Student: The target is an acyltransferase of the left-handed parallel beta-helix family, from Syntrophotalea carbinolica: MIFIHKLYTLLRNKVSKTSLKNLIKCGVGTQIHFSTKISYKKKVSIGDYVYIGPKCNFIGRGGLLIGDHVIIAPETTILTSLHRYREADMVPYDNVELLKPVVIEKCVWIGIRAIIMPGVTIGEGSIVGAGAVVTKSCPPGSILGGNPAHIIGSRDMEDYRKCIKKNMYYFMNKQIHNVEKVEVCQID

The starting binder is a nanobody: QVQLVESGGGLVQAGGSLRLSCVVSGSISSTNRMGWYRQAPGKQRELVAAIYGNGLAFYVDSVKGRFTISKDNAKKTVYLQMNSLKPEDTADYFCNLSNVLRSSDDVWGQGTQVTVSS

Folding the sequences together gives this model.
């Protein structure tokens, strides 16, 4: 039973639609669920200790940079290009593709089913709420929500910097130091 | 190793202007973000403005329209043009260098004092 499970896992990884070799970079300790699709991989760079959940779709035509310690929840879409519709020669858009790179800076957490539009930079340590449609770049430590997304709060960036200085990154510590989840009941 | 040296602070009357400079010694990567932070007595250090290698700039709401961040790549210098200064802009101003993609410690300057008198 254990051998069959290990063989299945190995074969599944080999037939994954995502070949990590074709990325500009896929960093140390990074895990990408096999059901996630990444296109134009030669324009996509992924840092160290990144977690990308299942059923994401990243279209890298315009360029995509993902920094270290980014966590992306399931079913997130990232778009990096746009059809030209302003001063276009055809309708509803013409034959020109506008390349608009996306940057997901280090330590960003993207919630389930978010959509990141072309040309967006998400500042380090930001949180993108579940189901948010991000149409504009944001500064470090932003908490975004809604469609279109807007800043609904901010992180305590002093606490954030203290964690960075101590190398207290969750996904890295989970893998290397076996840090376990702690469950706490919260009353609002 | 990378070092940051700020200059241009001083005493100015409300409504006046100052231009801060931050000179970088060492190598700057295209993935570096440069920024200005400020810290008033008894308060936490806060971001004022940031600029990326591609020229994208961000500002905190309280300075939008009054402050402009810019850079000169040839001189390895980042500027903060501060116009229409208010007493609440009084603080120590710090230059910052961060790698936006890589986990590494930020680099900070020693700061330059800006005092805006009423």
């Amino acid at each position: 039973m254990i051998f069959i499970h290990k063989l299945y896992t190995l074969l599944r990884n080999k037939v994954s639609k995502t070949s990590l070799k074709n990325l500009i970079k896929c960093g140390v300790g990074t895990q990408i669920h096999f059901s996630t699709k990444i296109s134009y991989k030669k324009k996509v760079s992924i840092g160290d200790y990144v977690y990308i959940g299942p059923k994401c779709n990243f279209i890298g035509r315009g360029g995509l940079l993902i920094g270290d310690h980014v966590i992306i929840a399931p079913e997130t879409t990232i778009l990096t290009s746009l059809h030209r519709y302003r001063e276009a020669d055809m309708v509803p858009y013409d034959n020109v593709e506008l390349l608009k790179p996306v940057v997901i800076e280090k330590c960003v957490w993207i919630g389930i089913r978010a959509i990141i539009m072309p040309g967006v930079t998400i500042g380090e340590g930001s949180i993108v709420g579940a189901g948010a449609v991000v149409t504009k770049s944001c500064p470090p430590g932003s908490i975004l929500g809604g469609n279109p997304a807007h800043i609904i709060g901010s992180r305590d960036m002093e606490d954030y910097r203290k964690c960075i200085k101590k190398n207290m990154y969750y996904f890295m510590n989970k893998q290397i130091h076996n840090v376990e989840k702690v469950e706490v009941c919260q009353i609002d | 190793q990378v070092q940051l040296v700020e200059s241009g602070g001083g005493l100015v009357q409300a409504g006046g202007s100052l231009r801060l400079s931050c000179v970088v010694s060492g190598s700057i990567s295209s993935t570096n973000r440069m920024g200005w932070y400020r810290q008033a007595p008894g308060k936490q250090r806060e971001l004022v403005a940031a600029i990326y290698g591609n020229g994208l700039a961000f500002y905190v709401d309280s300075v939008k329209g009054r402050f402009t961040i810019s850079k000169d790549n040839a001189k390895k210098t980042v500027y903060l043009q501060m116009n229409s200064l208010k007493p609440e802009d009084t603080a120590d101003y710090f230059c910052n260098l961060s790698n936006v993609l890589r986990s590494s410690d930020d680099v900070w300057g020693q700061g330059t004092q800006v005092t805006v008198s009423s």

Where do they meet?

Tutor: Mostly on target loops. With each chain numbered sequentially, without an antibody scheme, the binder's CDR3 makes backbone hydrogen bonds to target D68 and K106, and its R102 forms salt bridges with target D48 and D68. In CDR1, R33 pairs with the target's acidic E105 and E124. In CDR2, Y52 touches target E105 and T121, while F58 lies against target S137, C138 and P139. All structures and binding outcomes here come from computer prediction, with nothing measured in a lab.

Student: What happens with V100->P, L101->P and S103->T in CDR3?

Tutor: This variant is a far poorer predicted binder. Originally, V100 bonds backbone to backbone with target K106, L101 does likewise with D68, and S103 also bonds to D68. Afterwards, no reliable pose emerges. Proline lacks a backbone NH and restricts the loop's shape, which may spoil that pairing, though no swap is tested alone.

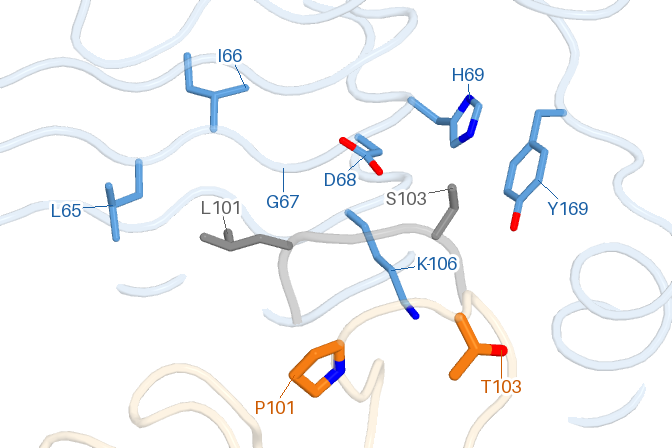
L101->P and S103->T are overlaid on the earlier pose near target G67, D68 and K106, with old side chains gray, new ones orange and target residues blue. Dashes in these pictures mark polar contacts in a single prediction; the discussion ignores those that don't recur across predictions.

Student: And F58->R in CDR2 with N99->Y in CDR3?

Tutor: The pair is predicted to destabilize the complex severely. F58 covers the uncharged target patch around P139, and N99 has a backbone hydrogen bond to target K106, but the variant cannot be placed with confidence. Either the new charge or the added bulk could be responsible. The start remains the working design.

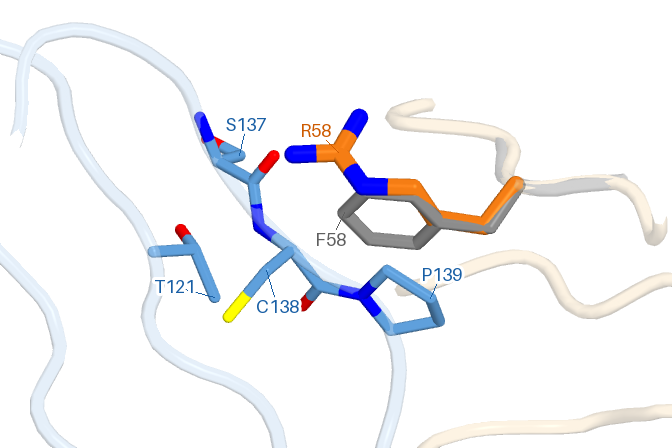
F58->R is overlaid on the earlier pose beside target S137, C138 and P139.

Student: What about S104->G in CDR3?

Tutor: That gives a better predicted binder and becomes the working design. Serine only grazes target K106, whereas glycine makes backbone hydrogen bonds to K106 and Y169. The binder's framework W108 also settles against target R161. Glycine's flexibility probably lets the loop turn closer to the surface.

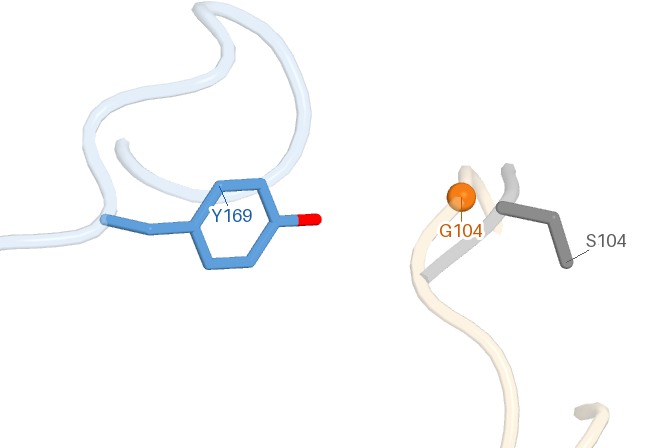
S104->G is shown with target Y169.

Student: How do R33->A in CDR1 and S98->K in CDR3 fare?

Tutor: Together they are predicted to destabilize the complex greatly. In the working design, R33 forms a salt bridge with target E124 and rests on P140; alanine keeps neither contact. K98 replaces serine's hydrogen bond to E124 with a salt bridge, yet the pose shifts, and binder Y52, F58 and W108 lose contacts. Apparently a positive charge reaching E124 is not enough by itself.

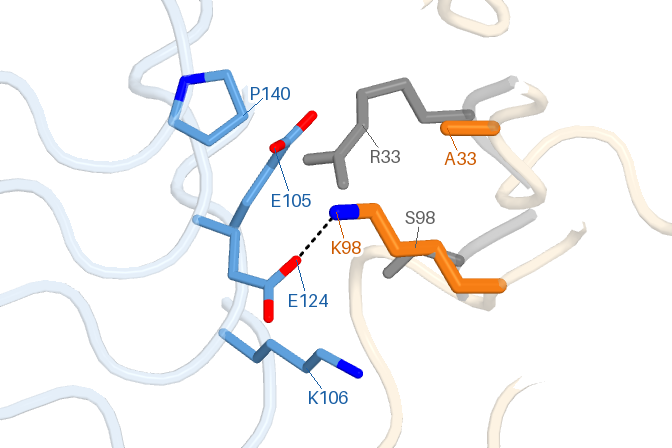
R33->A and S98->K are shown with target E105, K106, E124 and P140.

Student: What does N99->D do?

Tutor: Predicted binding is essentially unchanged, so the working design keeps asparagine. Both residues make the backbone hydrogen bond to target K106. They are nearly the same shape, and the added charge seems to matter little.

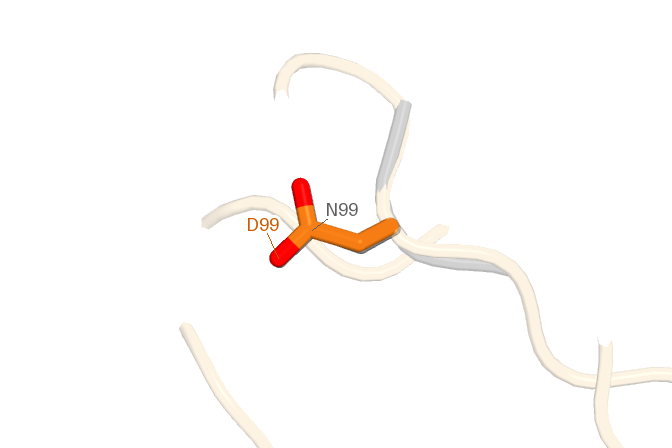
N99->D is shown, with no target residue close enough to draw.

Student: And N99->Q?

Tutor: The glutamine variant is a poorer predicted binder. Its backbone bond to target K106 survives, but binder S103 loses a hydrogen bond to target D68. The longer side chain may disturb the loop's shape.

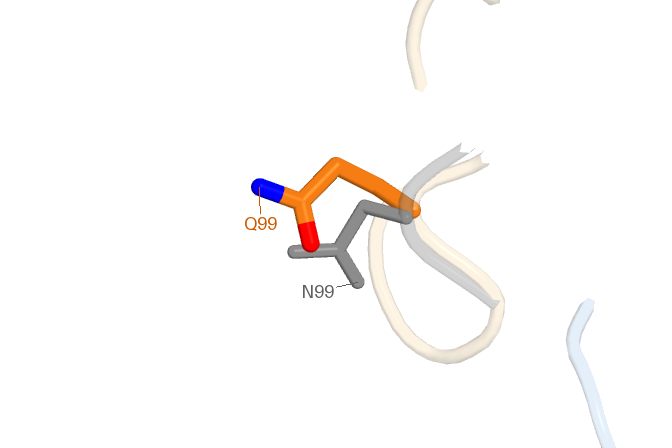
N99->Q is shown, with no target residue near enough to appear.

Student: What comes of L101->Q in CDR3?

Tutor: It is predicted to destabilize the complex. Like leucine, glutamine sits against target L65 and G67 and keeps the backbone pairing with D68, so the contacts alone don't explain it. A polar amide plausibly suits the greasy L65 less well.

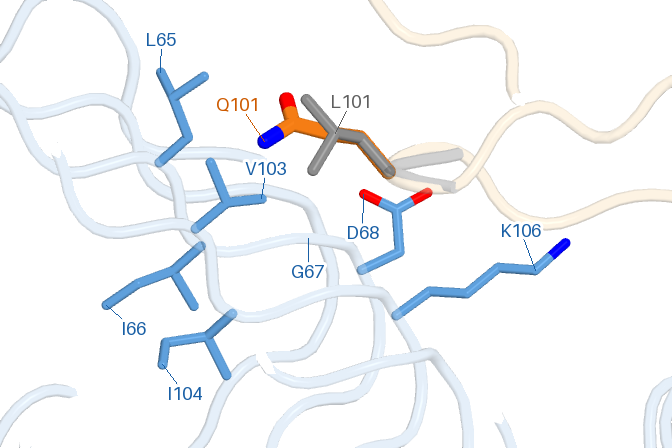
L101->Q is shown among target residues including L65, G67 and D68.

Student: What about R33->E in CDR1?

Tutor: This makes a much poorer predicted binder. Arginine holds target E124 and P140, while the glutamate variant has no dependable pose. The likely cause is that a salt bridge gives way to repulsion from target E105 and E124.

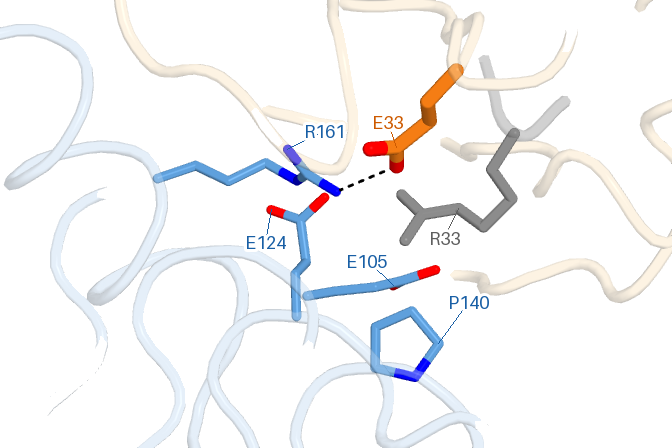
R33->E is shown with target E105, E124, P140 and R161.

Student: Suppose R33->I comes with S98->N and G104->A.

Tutor: The combination is predicted to destabilize the complex sharply. It alters both binder residues that bond to target E124, plus the glycine that bonds to K106 and Y169, and no trustworthy pose remains. Losing arginine is a reasonable suspect, but the effects can't be separated.

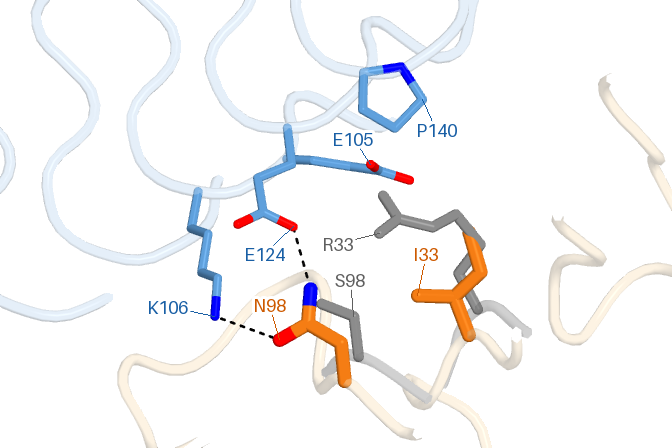
S98->N and R33->I are shown with target E105, K106, E124 and P140.

Student: How does F58->N in CDR2 do?

Tutor: The result is a poorer predicted binder. The ring lies on target S137, C138 and P139, whereas asparagine finds no lasting contact, and binder Y52 stops packing against target E105. This patch seems to favor a broad nonpolar side chain.

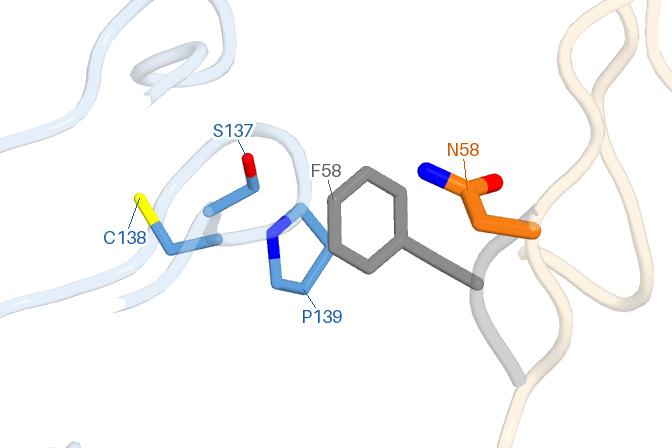
F58->N is shown beside target S137, C138 and P139.

Student: And G53->S with A57->I, also in CDR2?

Tutor: These swaps are predicted to stabilize the complex, and both enter the working design. Neither position touches the target consistently, before or after, but binder L56 now rests on target T121 and S137. One or both may shape the loop so that L56 can reach.

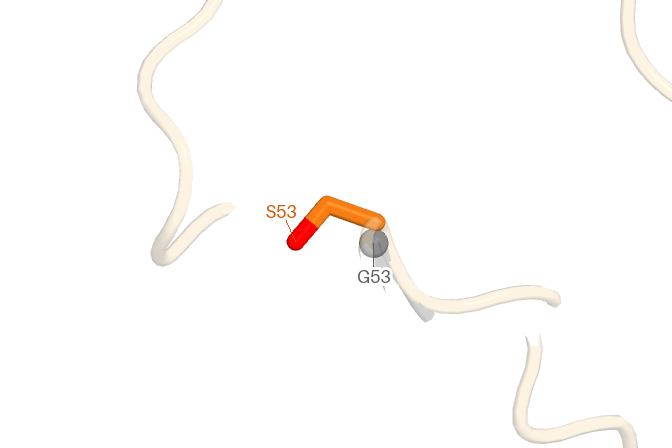
G53->S is shown, with no target residue within drawing range.

Student: What about T31->N in CDR1, with L101->I and D105->G in CDR3?

Tutor: That variant is a better predicted binder and takes over as the working design. N31 brushes target L65, where threonine has no regular contact. I101 preserves leucine's contacts with target L65, G67 and D68. Binder position 105 trades packing against target K165 for a light touch on I164. These modest changes don't reveal which swap helps, or why.

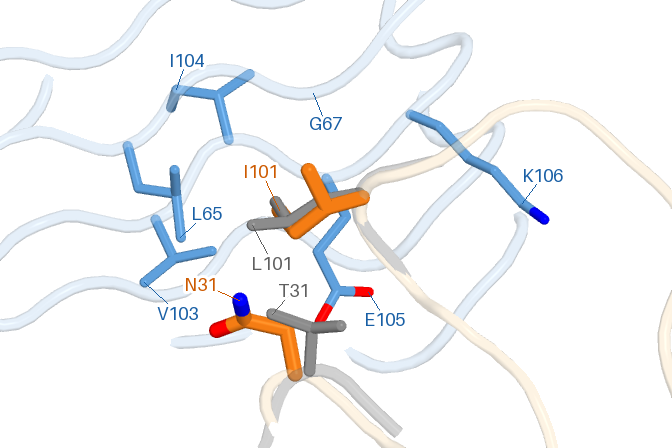
L101->I and T31->N are shown among target residues including L65, G67 and K106.

Student: What happens with L56->T in CDR2 and S98->A in CDR3?

Tutor: They yield a far poorer predicted binder. The shorter threonine loses leucine's packing on target T121 and S137, and alanine, lacking serine's hydroxyl, merely skims target E124 instead of hydrogen bonding to it. Either loss could contribute.

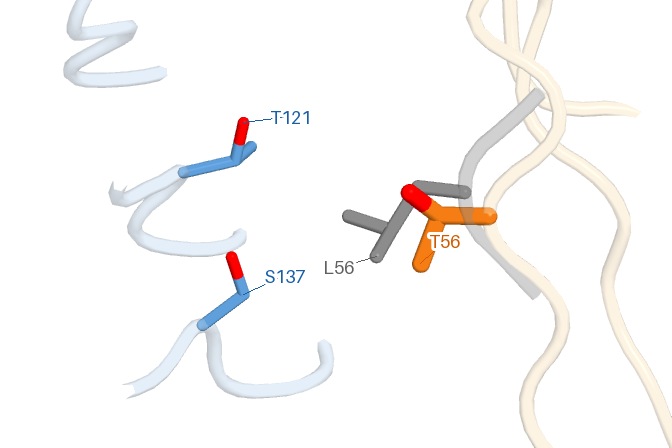
L56->T is shown with target T121 and S137.

Student: And N99->S in CDR3?

Tutor: Serine is predicted to destabilize the complex. The backbone hydrogen bond to target K106 fades to a faint contact. Since aspartate is tolerated and glutamine does worse, binder position 99 seems to need asparagine's size and shape, perhaps to support the loop.

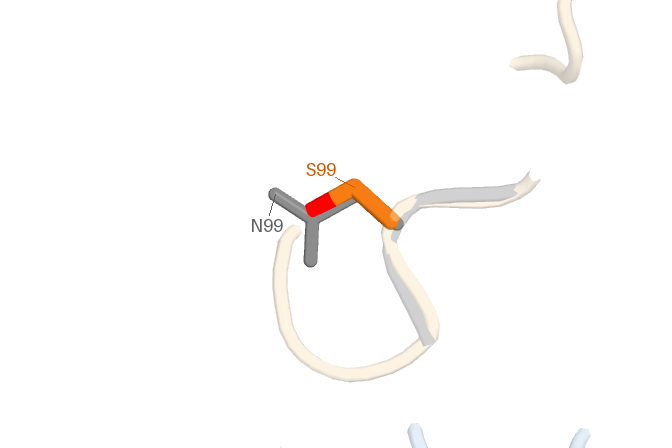
N99->S is shown, with no target residue close enough to include.

Student: What does Y52->N do in CDR2?

Tutor: It produces a better predicted binder and is kept. Asparagine gives up tyrosine's packing on target E105 but still hydrogen bonds to it. Binder R33 regains its salt bridge with E105, and binder N54 bonds to target T121, although binder S98 loses its bond to E124. The smaller side chain may leave its neighbors room to approach.

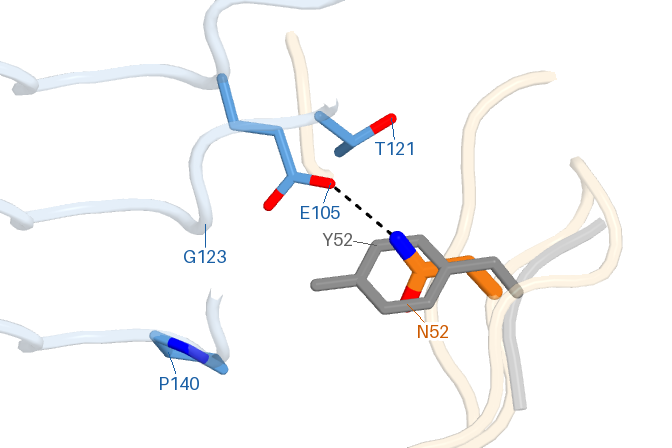
Y52->N is shown with target E105, T121, G123 and P140.

Student: Which design is best overall?

Tutor: This last one, a far better predicted binder than the start, with a confidently modelled interface. It carries T31->N, Y52->N, G53->S, A57->I, L101->I, S104->G and D105->G: QVQLVESGGGLVQAGGSLRLSCVVSGSISSNNRMGWYRQAPGKQRELVAAINSNGLIFYVDSVKGRFTISKDNAKKTVYLQMNSLKPEDTADYFCNLSNVIRSGGDVWGQGTQVTVSS

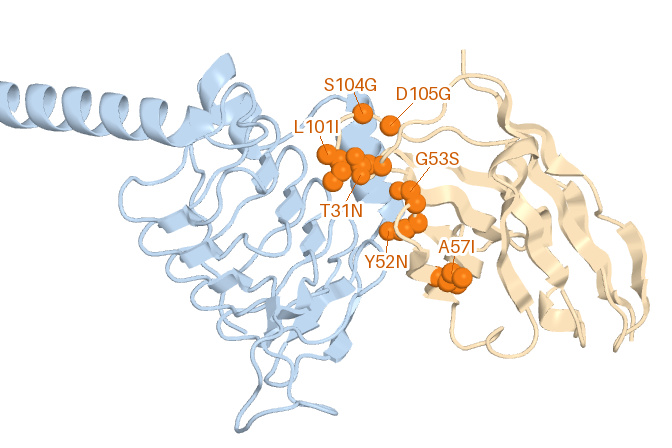
The final complex is shown with the target pale blue, the binder pale orange and side chains that differ from the start as orange spheres.

Student: So what does this target want from a binder?

Tutor: The predictions favor arginine at binder position 33, facing target E105 and E124, with a small polar asparagine at 52 that also bonds to E105. They favor nonpolar side chains at binder 56 and 58, with leucine on target T121 and S137 and phenylalanine on C138 and P139.

In CDR3, they favor a backbone that pairs with target D68 and K106, with asparagine or aspartate at binder 99, leucine or isoleucine at 101 against target L65, and glycine at 104. Binder R102 holds target D48 and D68 in the final model, though no variant tests it.

They disfavor a negative charge at binder 33, polar amides at 58 and 101, and glutamine or serine at 99. Prolines at 100 and 101, and the pairing of threonine at 56 with alanine at 98, also look risky, though that evidence comes only from combined swaps.